A nanobody against ribonuclease H from Fusobacteriales

The nanobody covered a stretch of β-strands, a neighbouring loop and a helical face on ribonuclease H from Fusobacteriales, a surface where lysines and glutamates lay among hydrophobic side chains. All structures and binding outcomes here were computed, with no measurements behind them.

Target sequence: MEEILIYTDGACANNQSKNNRGGYGAILIYKGKEKEIYGGYRNTTNNRMELKAVIEALKSLKRKDIPVKIFSDSAYVVNGITIWINGWIAKGSAKKNPDLWLELYNLKKSFKNISFHKVKGHNGDEYNEIADKLAVKGSDMYDLEEDVEDKNARF

Starting nanobody: QVQLQESGGGLVQAGGSLRLTCALSERISNILPVGWFRQPPGKEREFVASLRWVVGIAHYTDSVKGRFTISRDNAENTLYLQMNSLKTEDTAVYYCAALVPDEDDLFENSIYWGQGTQVTVSS

A model of the two together, with the target as the first chain:
């Protein structure tokens, strides 16, 4: 069975600024074909853009039955979804970014076979570089929407 | 449907330069990849250069590295091939090509080709 590979990255310059700009990027590969996704937000954070990259990539997939591998260089994303998530579910929410963690968790559960991996290897390095550039491109778009966090989101 | 129109070909002496232009009929934020191919007289079409439109990453066949530069103008929706230090073996019909994702079907891509523009390099 062939699988979908997804490389994601987020970018946010000037995390300390109220009018900062962030972006997310993803490249999806299946059967030698590729799709690029990017977008941007104002008033956001790097970790939120890392999460958004995964969320938007998964939302773009019509098929939920094909195996999916997500590659991220974010320890926050990978450890969150593979290690910390069950503790957060038991407590009712993640401490930070509860809205995005709820959304990612629900998306993850909708796929028959999905896994999350740290970025390494030949093609991994190249595709991670593309995802990074897409995230930067997203942050440079005009008329970025506000990243509105729901701090009260619960599992 | 994307339409591609090449221009800028012609006759040039060896060592000279030409810039090929490929006008695309639609916005191409989703196009992966775009590029140039060529068909020398009596030979099969061969790869010259490609560009990932959004991120600007380029690849070149070895015989043109350092002499040819692929670029784009997003505002004009146009792909370029700057050809410097031309050699007689660069004589060919040059085609631009684009892979365009189907908006309704993830990972389906259509390949669109231009009509070609003749480049002739004389000694």
């Amino acid at each position: 069975m062939e699988e979908i590979l997804i490389y994601t990255d987020g970018a946010c310059a000037n995390n300390q600024s109220k009018n900062n700009r962030g972006g997310y990027g993803a490249i999806l590969i299946y059967k030698g074909k590729e799709k690029e996704i990017y977008g941007g937000y104002r008033n956001t954070t790097n970790n939120r853009m890392e999460l958004k990259a995964v969320i938007e990539a998964l939302k773009s997939l019509k098929r939920k039955d094909i195996p999916v591998k997500i590659f991220s260089d974010s320890a926050y994303v990978v450890n969150g979804i593979t290690i910390w998530i069950n503790g957060w579910i038991a407590k009712g929410s993640a401490k930070k970014n509860p809205d995005l963690w709820l959304e990612l968790y629900n998306l993850k559960k909708s796929f028959k076979n999905i896994s999350f991996h740290k970025v390494k290897g030949h093609n991994g390095d190249e595709y991670n570089e593309i995802a990074d550039k897409l995230a930067v491109k997203g942050s440079d778009m005009y008329d970025l929407e506000e990243d509105v966090e729901d701090k009260n989101a619960r599992f | 449907q994307v339409q591609l129109q090449e221009s800028g070909g012609g006759l040039v002496q060896a060592g000279g330069s030409l810039r090929l232009t490929c006008a695309l009929s639609e916005r191409i934020s989703n196009i992966l990849p775009v590029g140039w191919f060529r068909q020398p007289p009596g030979k099969e079409r061969e790869f010259v250069a490609s560009l990932r439109w959004v991120v600007g990453i380029a690849h070149y066949t070895d015989s043109v590295k350092g002499r040819f530069t692929i670029s784009r103008d997003n505002a004009e929706n146009t792909l370029y091939l700057q050809m410097n230090s031309l050699k007689t073996e660069d004589t060919a019909v040059y085609y631009c090509a684009a892979l365009v994702p189907d908006e309704d079907d993830l990972f389906e891509n259509s390949i669109y080709w231009g009509q070609g523009t003749q480049v002739t390099v004389s000694s």

Numbering runs sequentially along each chain rather than by an antibody scheme. Each variant was built from the current lead, initially the starting nanobody, and compared with it.

Variant 1. I57Y+P101V was likely detrimental to binding. In the lead, I57 of CDR2 lay against target K133, while P101 of CDR3 made no steady contact. The variant could not be placed reliably on the target, and neither swap could be blamed individually.

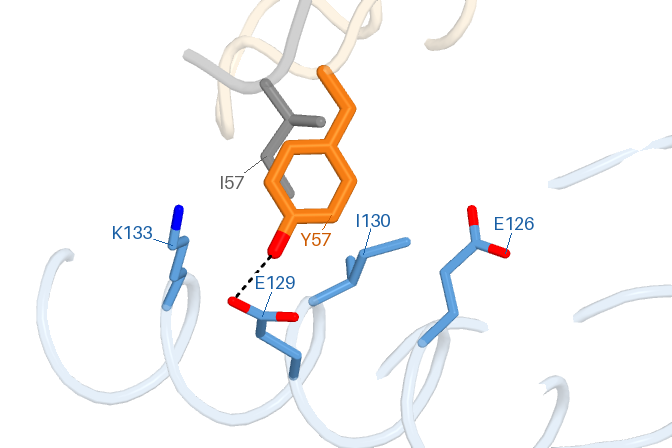
I57Y beside target E126, E129, I130 and K133, with the old side chain gray, the new one orange and the target's residues blue. Here and below, any dashes link polar atoms that lie close in one sampled model; the text follows the consensus of the predictions, so the two can differ.

Variant 2. With D105P, predicted affinity came out behind. D105 in CDR3 had only grazed target K62, and the variant had no dependable binding pose. So small a contact did not explain the loss.

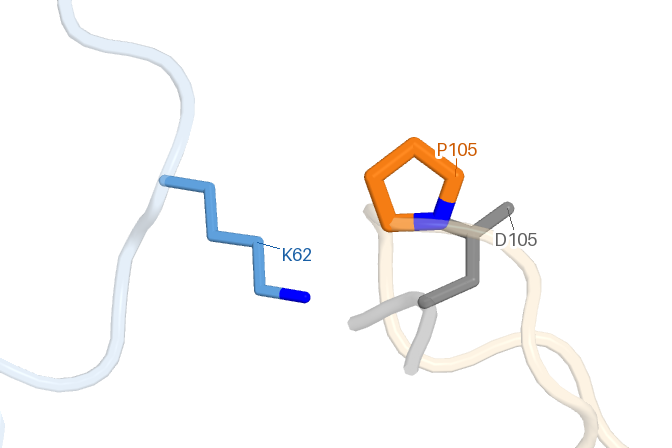
D105P near target K62.

Variant 3. Upon I28T, the complex was predicted to form less readily. The binder's I28, in CDR1, had no lasting contact with the target, yet the smaller, more polar threonine left the pose uncertain. Any effect was presumably indirect.

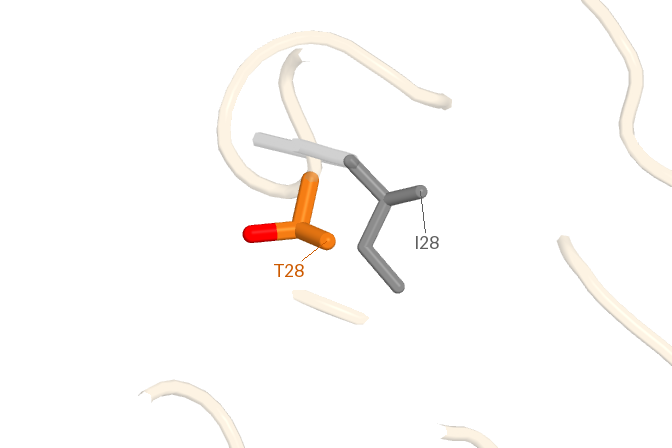
I28T, with no target residue close enough to draw.

Variant 4. L106I was a neutral change for predicted binding. L106 in CDR3 rested on target K35 and L61, and isoleucine kept both while also reaching target L28. Either hydrophobic isomer seemed to serve here, and the lead was retained.

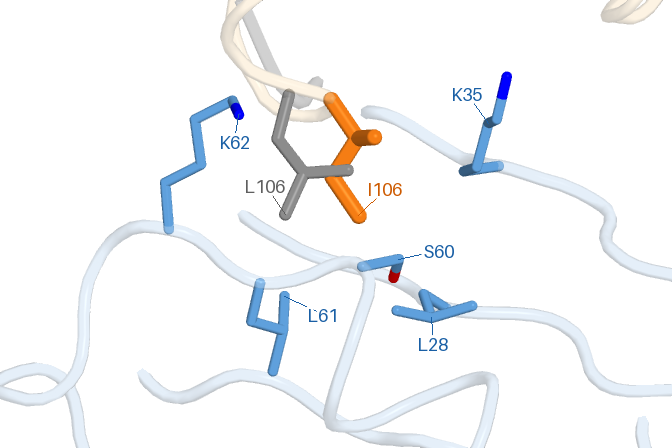
L106I among target L28, K35, S60, L61 and K62.

Variant 5. The I57Y variant was predicted to be the weaker binder. Isoleucine had packed against target K133, whereas tyrosine gave no trustworthy pose. This swap was therefore harmful even without P101V, perhaps because a bulky ring fitted poorly against the helical face.

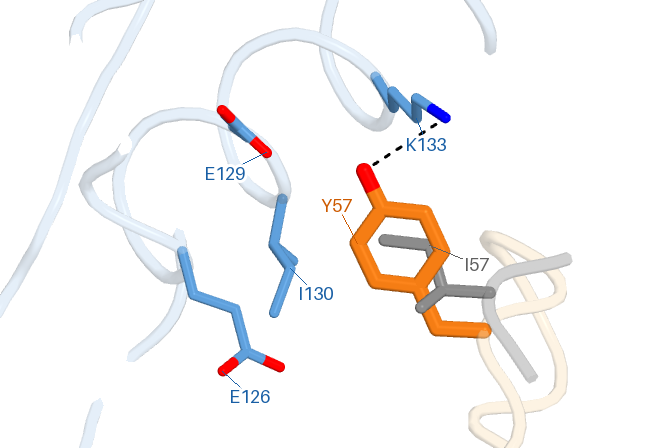
I57Y beside target E126, E129, I130 and K133.

Variant 6. P33A greatly improved predicted binding and became the current lead. Neither proline nor alanine at this CDR1 position held a steady target contact, but the surroundings shifted: target K35 now met the binder's F107 instead of its L32 and L106. Removing the proline ring may have let the loops settle differently against the strands.

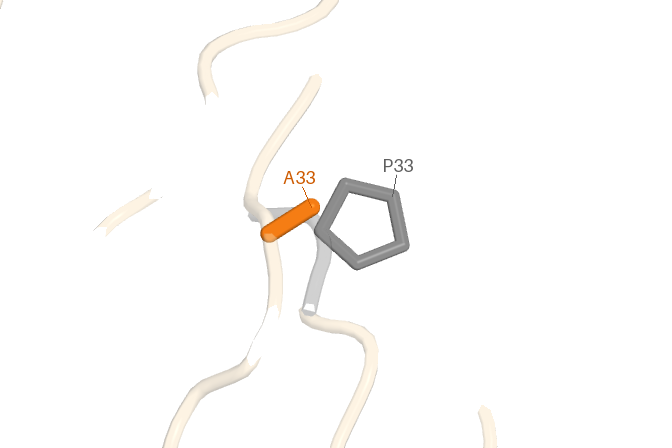
P33A, with no target residue close enough to draw.

Variant 7. V55L+D105N was likely unfavorable for binding. In CDR2, leucine kept valine's contacts with target K133 and L134 and added I130, but the binder's V54 lost target L134 and its I57 lost K133. The longer side chain may have crowded its neighbours. Meanwhile D105, which in this lead touched target K62 and hydrogen-bonded to the backbone of K62 and R63, gave way to an asparagine with no stable contact. The two effects could not be separated.

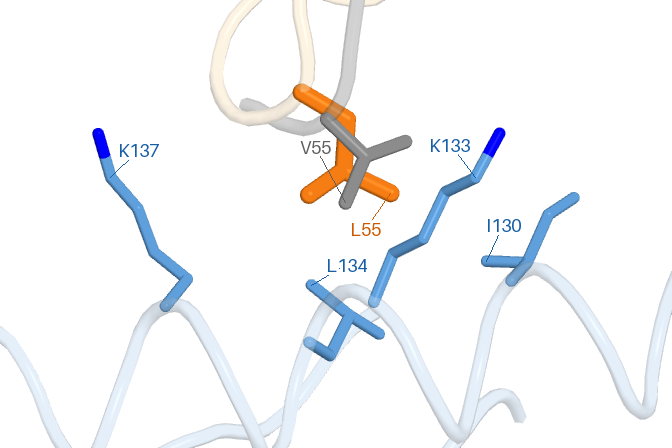
V55L against target I130, K133, L134 and K137.

Variant 8. The computed affinity of R52K+V54T came out far behind. In CDR2, R52 had formed salt bridges with target E34 and E36 and leaned on I130, while V54 sat against Y38, L134 and K137. The variant had no reliable pose. Lysine preserved charge and threonine preserved shape, but one lacked the guanidinium group and the other brought a hydroxyl to a largely nonpolar contact. Either could have mattered.

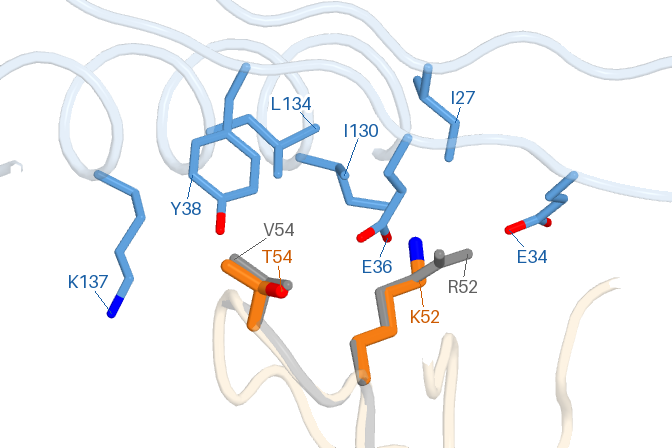
R52K+V54T laid onto the earlier design's pose, with target I27, E34, E36, Y38, I130, L134 and K137.

Variant 9. Upon L32D+L106M, the modelled complex formed much less readily. L32 in CDR1 had lain against target E34 and E36, and aspartate lost this contact, plausibly through repulsion between like charges. Methionine at 106 met target K35 and S60 instead of R63. At target K33, a new salt bridge from the binder's E108 replaced contact from its N109. The share of each swap in the loss remained unknown.

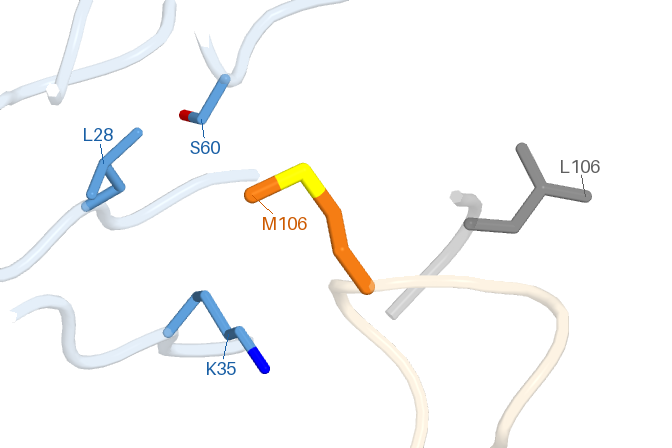
L106M with target L28, K35 and S60, the old binder laid onto the new pose.

Variant 10. D105P+N109Y was a large setback for predicted binding. Proline gave up the hydrogen bonds from D105 to the backbone of target K62 and R63. Further along CDR3, tyrosine touched target K33 as asparagine had. This pair alone could not show which change was costly.

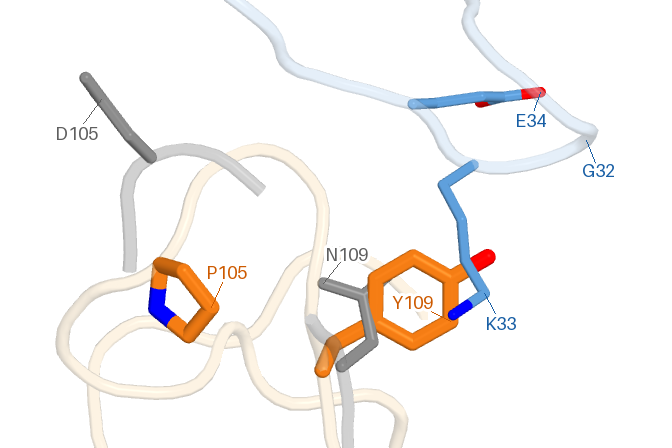
D105P+N109Y with target G32, K33 and E34, the old binder laid onto the new pose.

Variant 11. The D105P variant was predicted to be neither stronger nor weaker, and the lead stood. Its contacts with target K62 and R63 disappeared again, so they seemed dispensable. That pointed to N109Y, alone or together with the proline, as the trouble in variant 10. Since D105P had hurt before P33A was present, its effect apparently depended on the background.

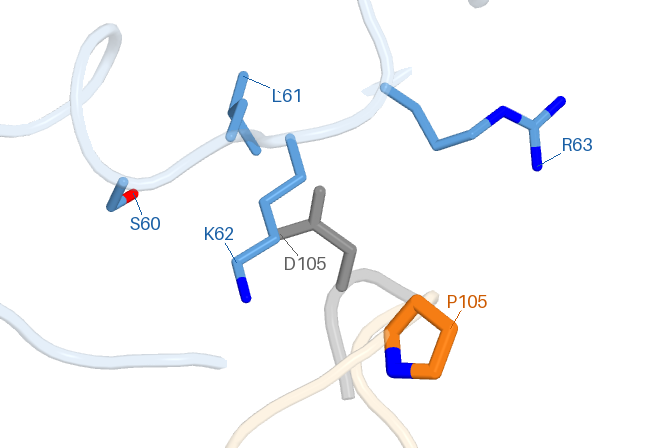
D105P beside target S60, L61, K62 and R63.

Variant 12. P101V improved predicted binding and joined P33A in the current lead. Proline had made no steady contact, and valine only brushed target E34, hardly enough to explain the gain. Freeing the CDR3 backbone from the proline ring may have helped. The swap had been part of the weaker variant 1, but there it came with I57Y and without P33A.

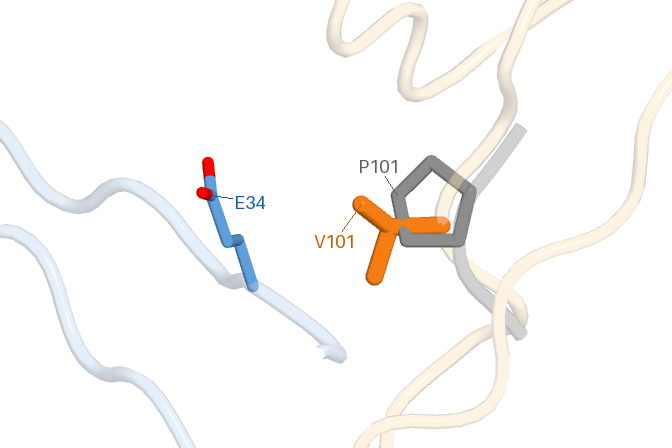
P101V near target E34.

Variant 13. R52N was likely very detrimental to binding. Arginine had bridged target E34 and E36 and packed against I130, whereas the asparagine variant could not be positioned with confidence. A short, neutral side chain presumably offered neither the reach nor the charge that these glutamates favored.

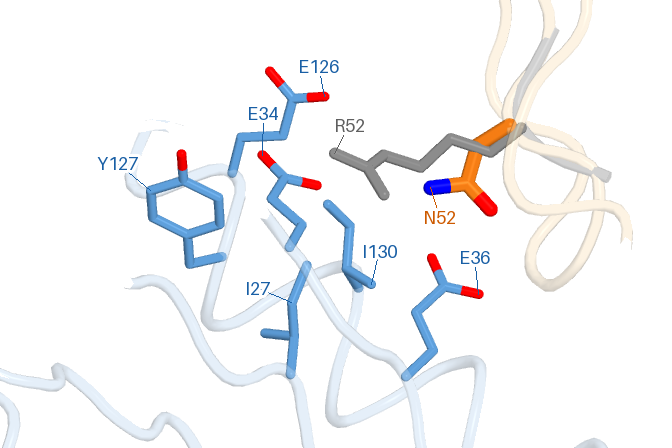
R52N laid onto the earlier design's pose, with target I27, E34, E36, E126, Y127 and I130.

Variant 14. With D105E+L106I, predicted affinity came out ahead, and both swaps were carried forward. In the lead, D105 no longer had a steady contact and L106 only skimmed target R63. Now glutamate lay against R63, and isoleucine reached the hydrophobic target residues Y30 and I66. Elsewhere in CDR3, E103 gained a salt bridge to target K35, D104 a backbone hydrogen bond to K62, and F107 contact with I29. The loop appeared better seated, though neither swap had been tried alone in this background.

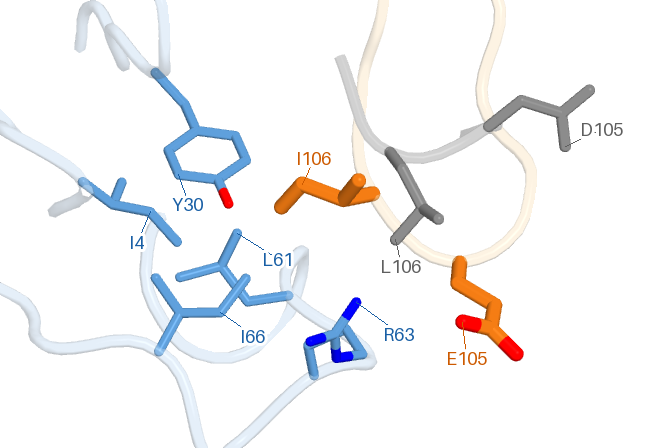
D105E+L106I among target I4, Y30, L61, R63 and I66.

Variant 15. Upon L32N+V54Y, the complex was predicted to form far less readily. Asparagine traded leucine's packing on target E34 and E36 for a hydrogen bond to the E34 backbone. Tyrosine kept valine's contacts with target Y38 and K137 but lost L134, and the binder's I57 slipped off target I130. Lost nonpolar packing may have outweighed the new bond, although neither swap was isolated.

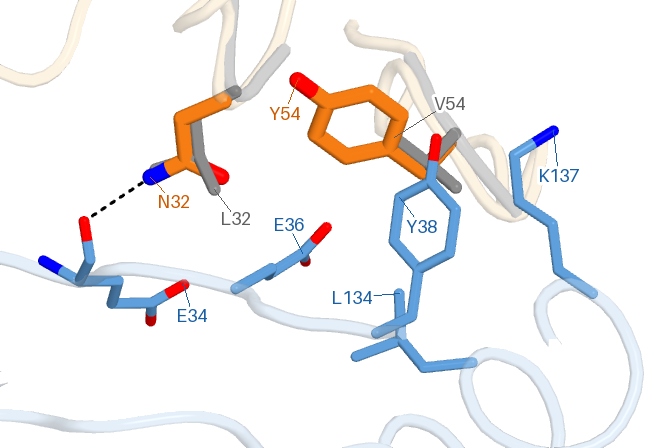
L32N+V54Y with target E34, E36, Y38, L134 and K137.

Variant 16. The R52K variant was predicted to be by far the weaker binder. Lysine kept none of arginine's contacts with target E34, E36 and I130. The damage spread, as the binder's I57 lost target I130, and its D104 and E105 lost target K62 and R63. Positive charge was evidently insufficient: arginine's longer reach and broad guanidinium group probably let it engage both glutamates and anchor the pose.

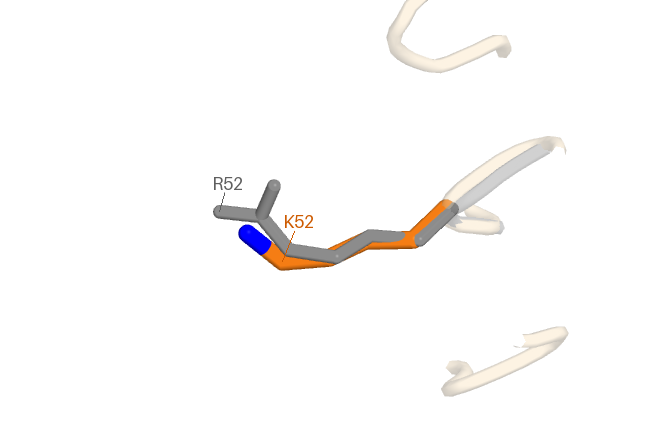
R52K, the old binder laid onto the new pose, with no target residue close enough to draw.

The best design overall was variant 14, carrying P33A+P101V+D105E+L106I. It was predicted to bind far better than the starting nanobody, with a confidently modelled interface.

Final nanobody: QVQLQESGGGLVQAGGSLRLTCALSERISNILAVGWFRQPPGKEREFVASLRWVVGIAHYTDSVKGRFTISRDNAENTLYLQMNSLKTEDTAVYYCAALVVDEDEIFENSIYWGQGTQVTVSS

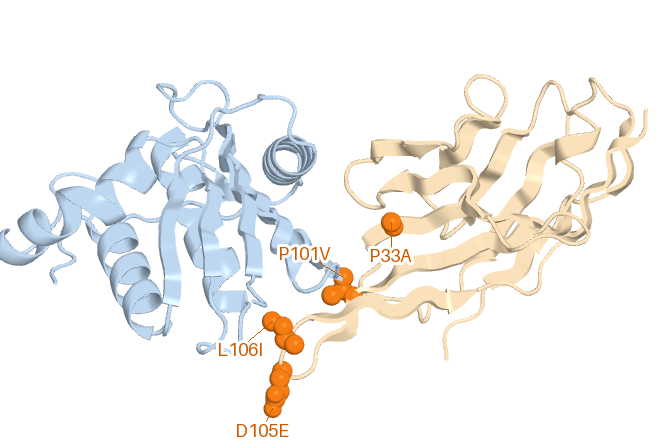
The final complex, with the target pale blue, the binder pale orange and the side chains that differ from the start as orange spheres.

Against this target, the predictions favored arginine at binder position 52, paired with target E34 and E36. Around it they favored the original aliphatic side chains: L32 over the same glutamates, V54 against target Y38, L134 and K137, and V55 and I57 along the helical face near K133. In CDR3, the best model placed hydrophobic F107 across the target's strands and L61, and I106 against Y30 and I66. Acidic E103, D104 and E105 met the basic target residues K35, K62 and R63, while N109 hydrogen-bonded to the backbone of target E34.

On the binder, the predictions preferred alanine to proline at 33 and valine to proline at 101, probably for loop shape. They argued against lysine or asparagine at 52, tyrosine at 57 and threonine at 28. Less certainly, because these swaps came only in pairs, they disfavored polar residues at 32, threonine or tyrosine at 54, leucine at 55 and tyrosine at 109.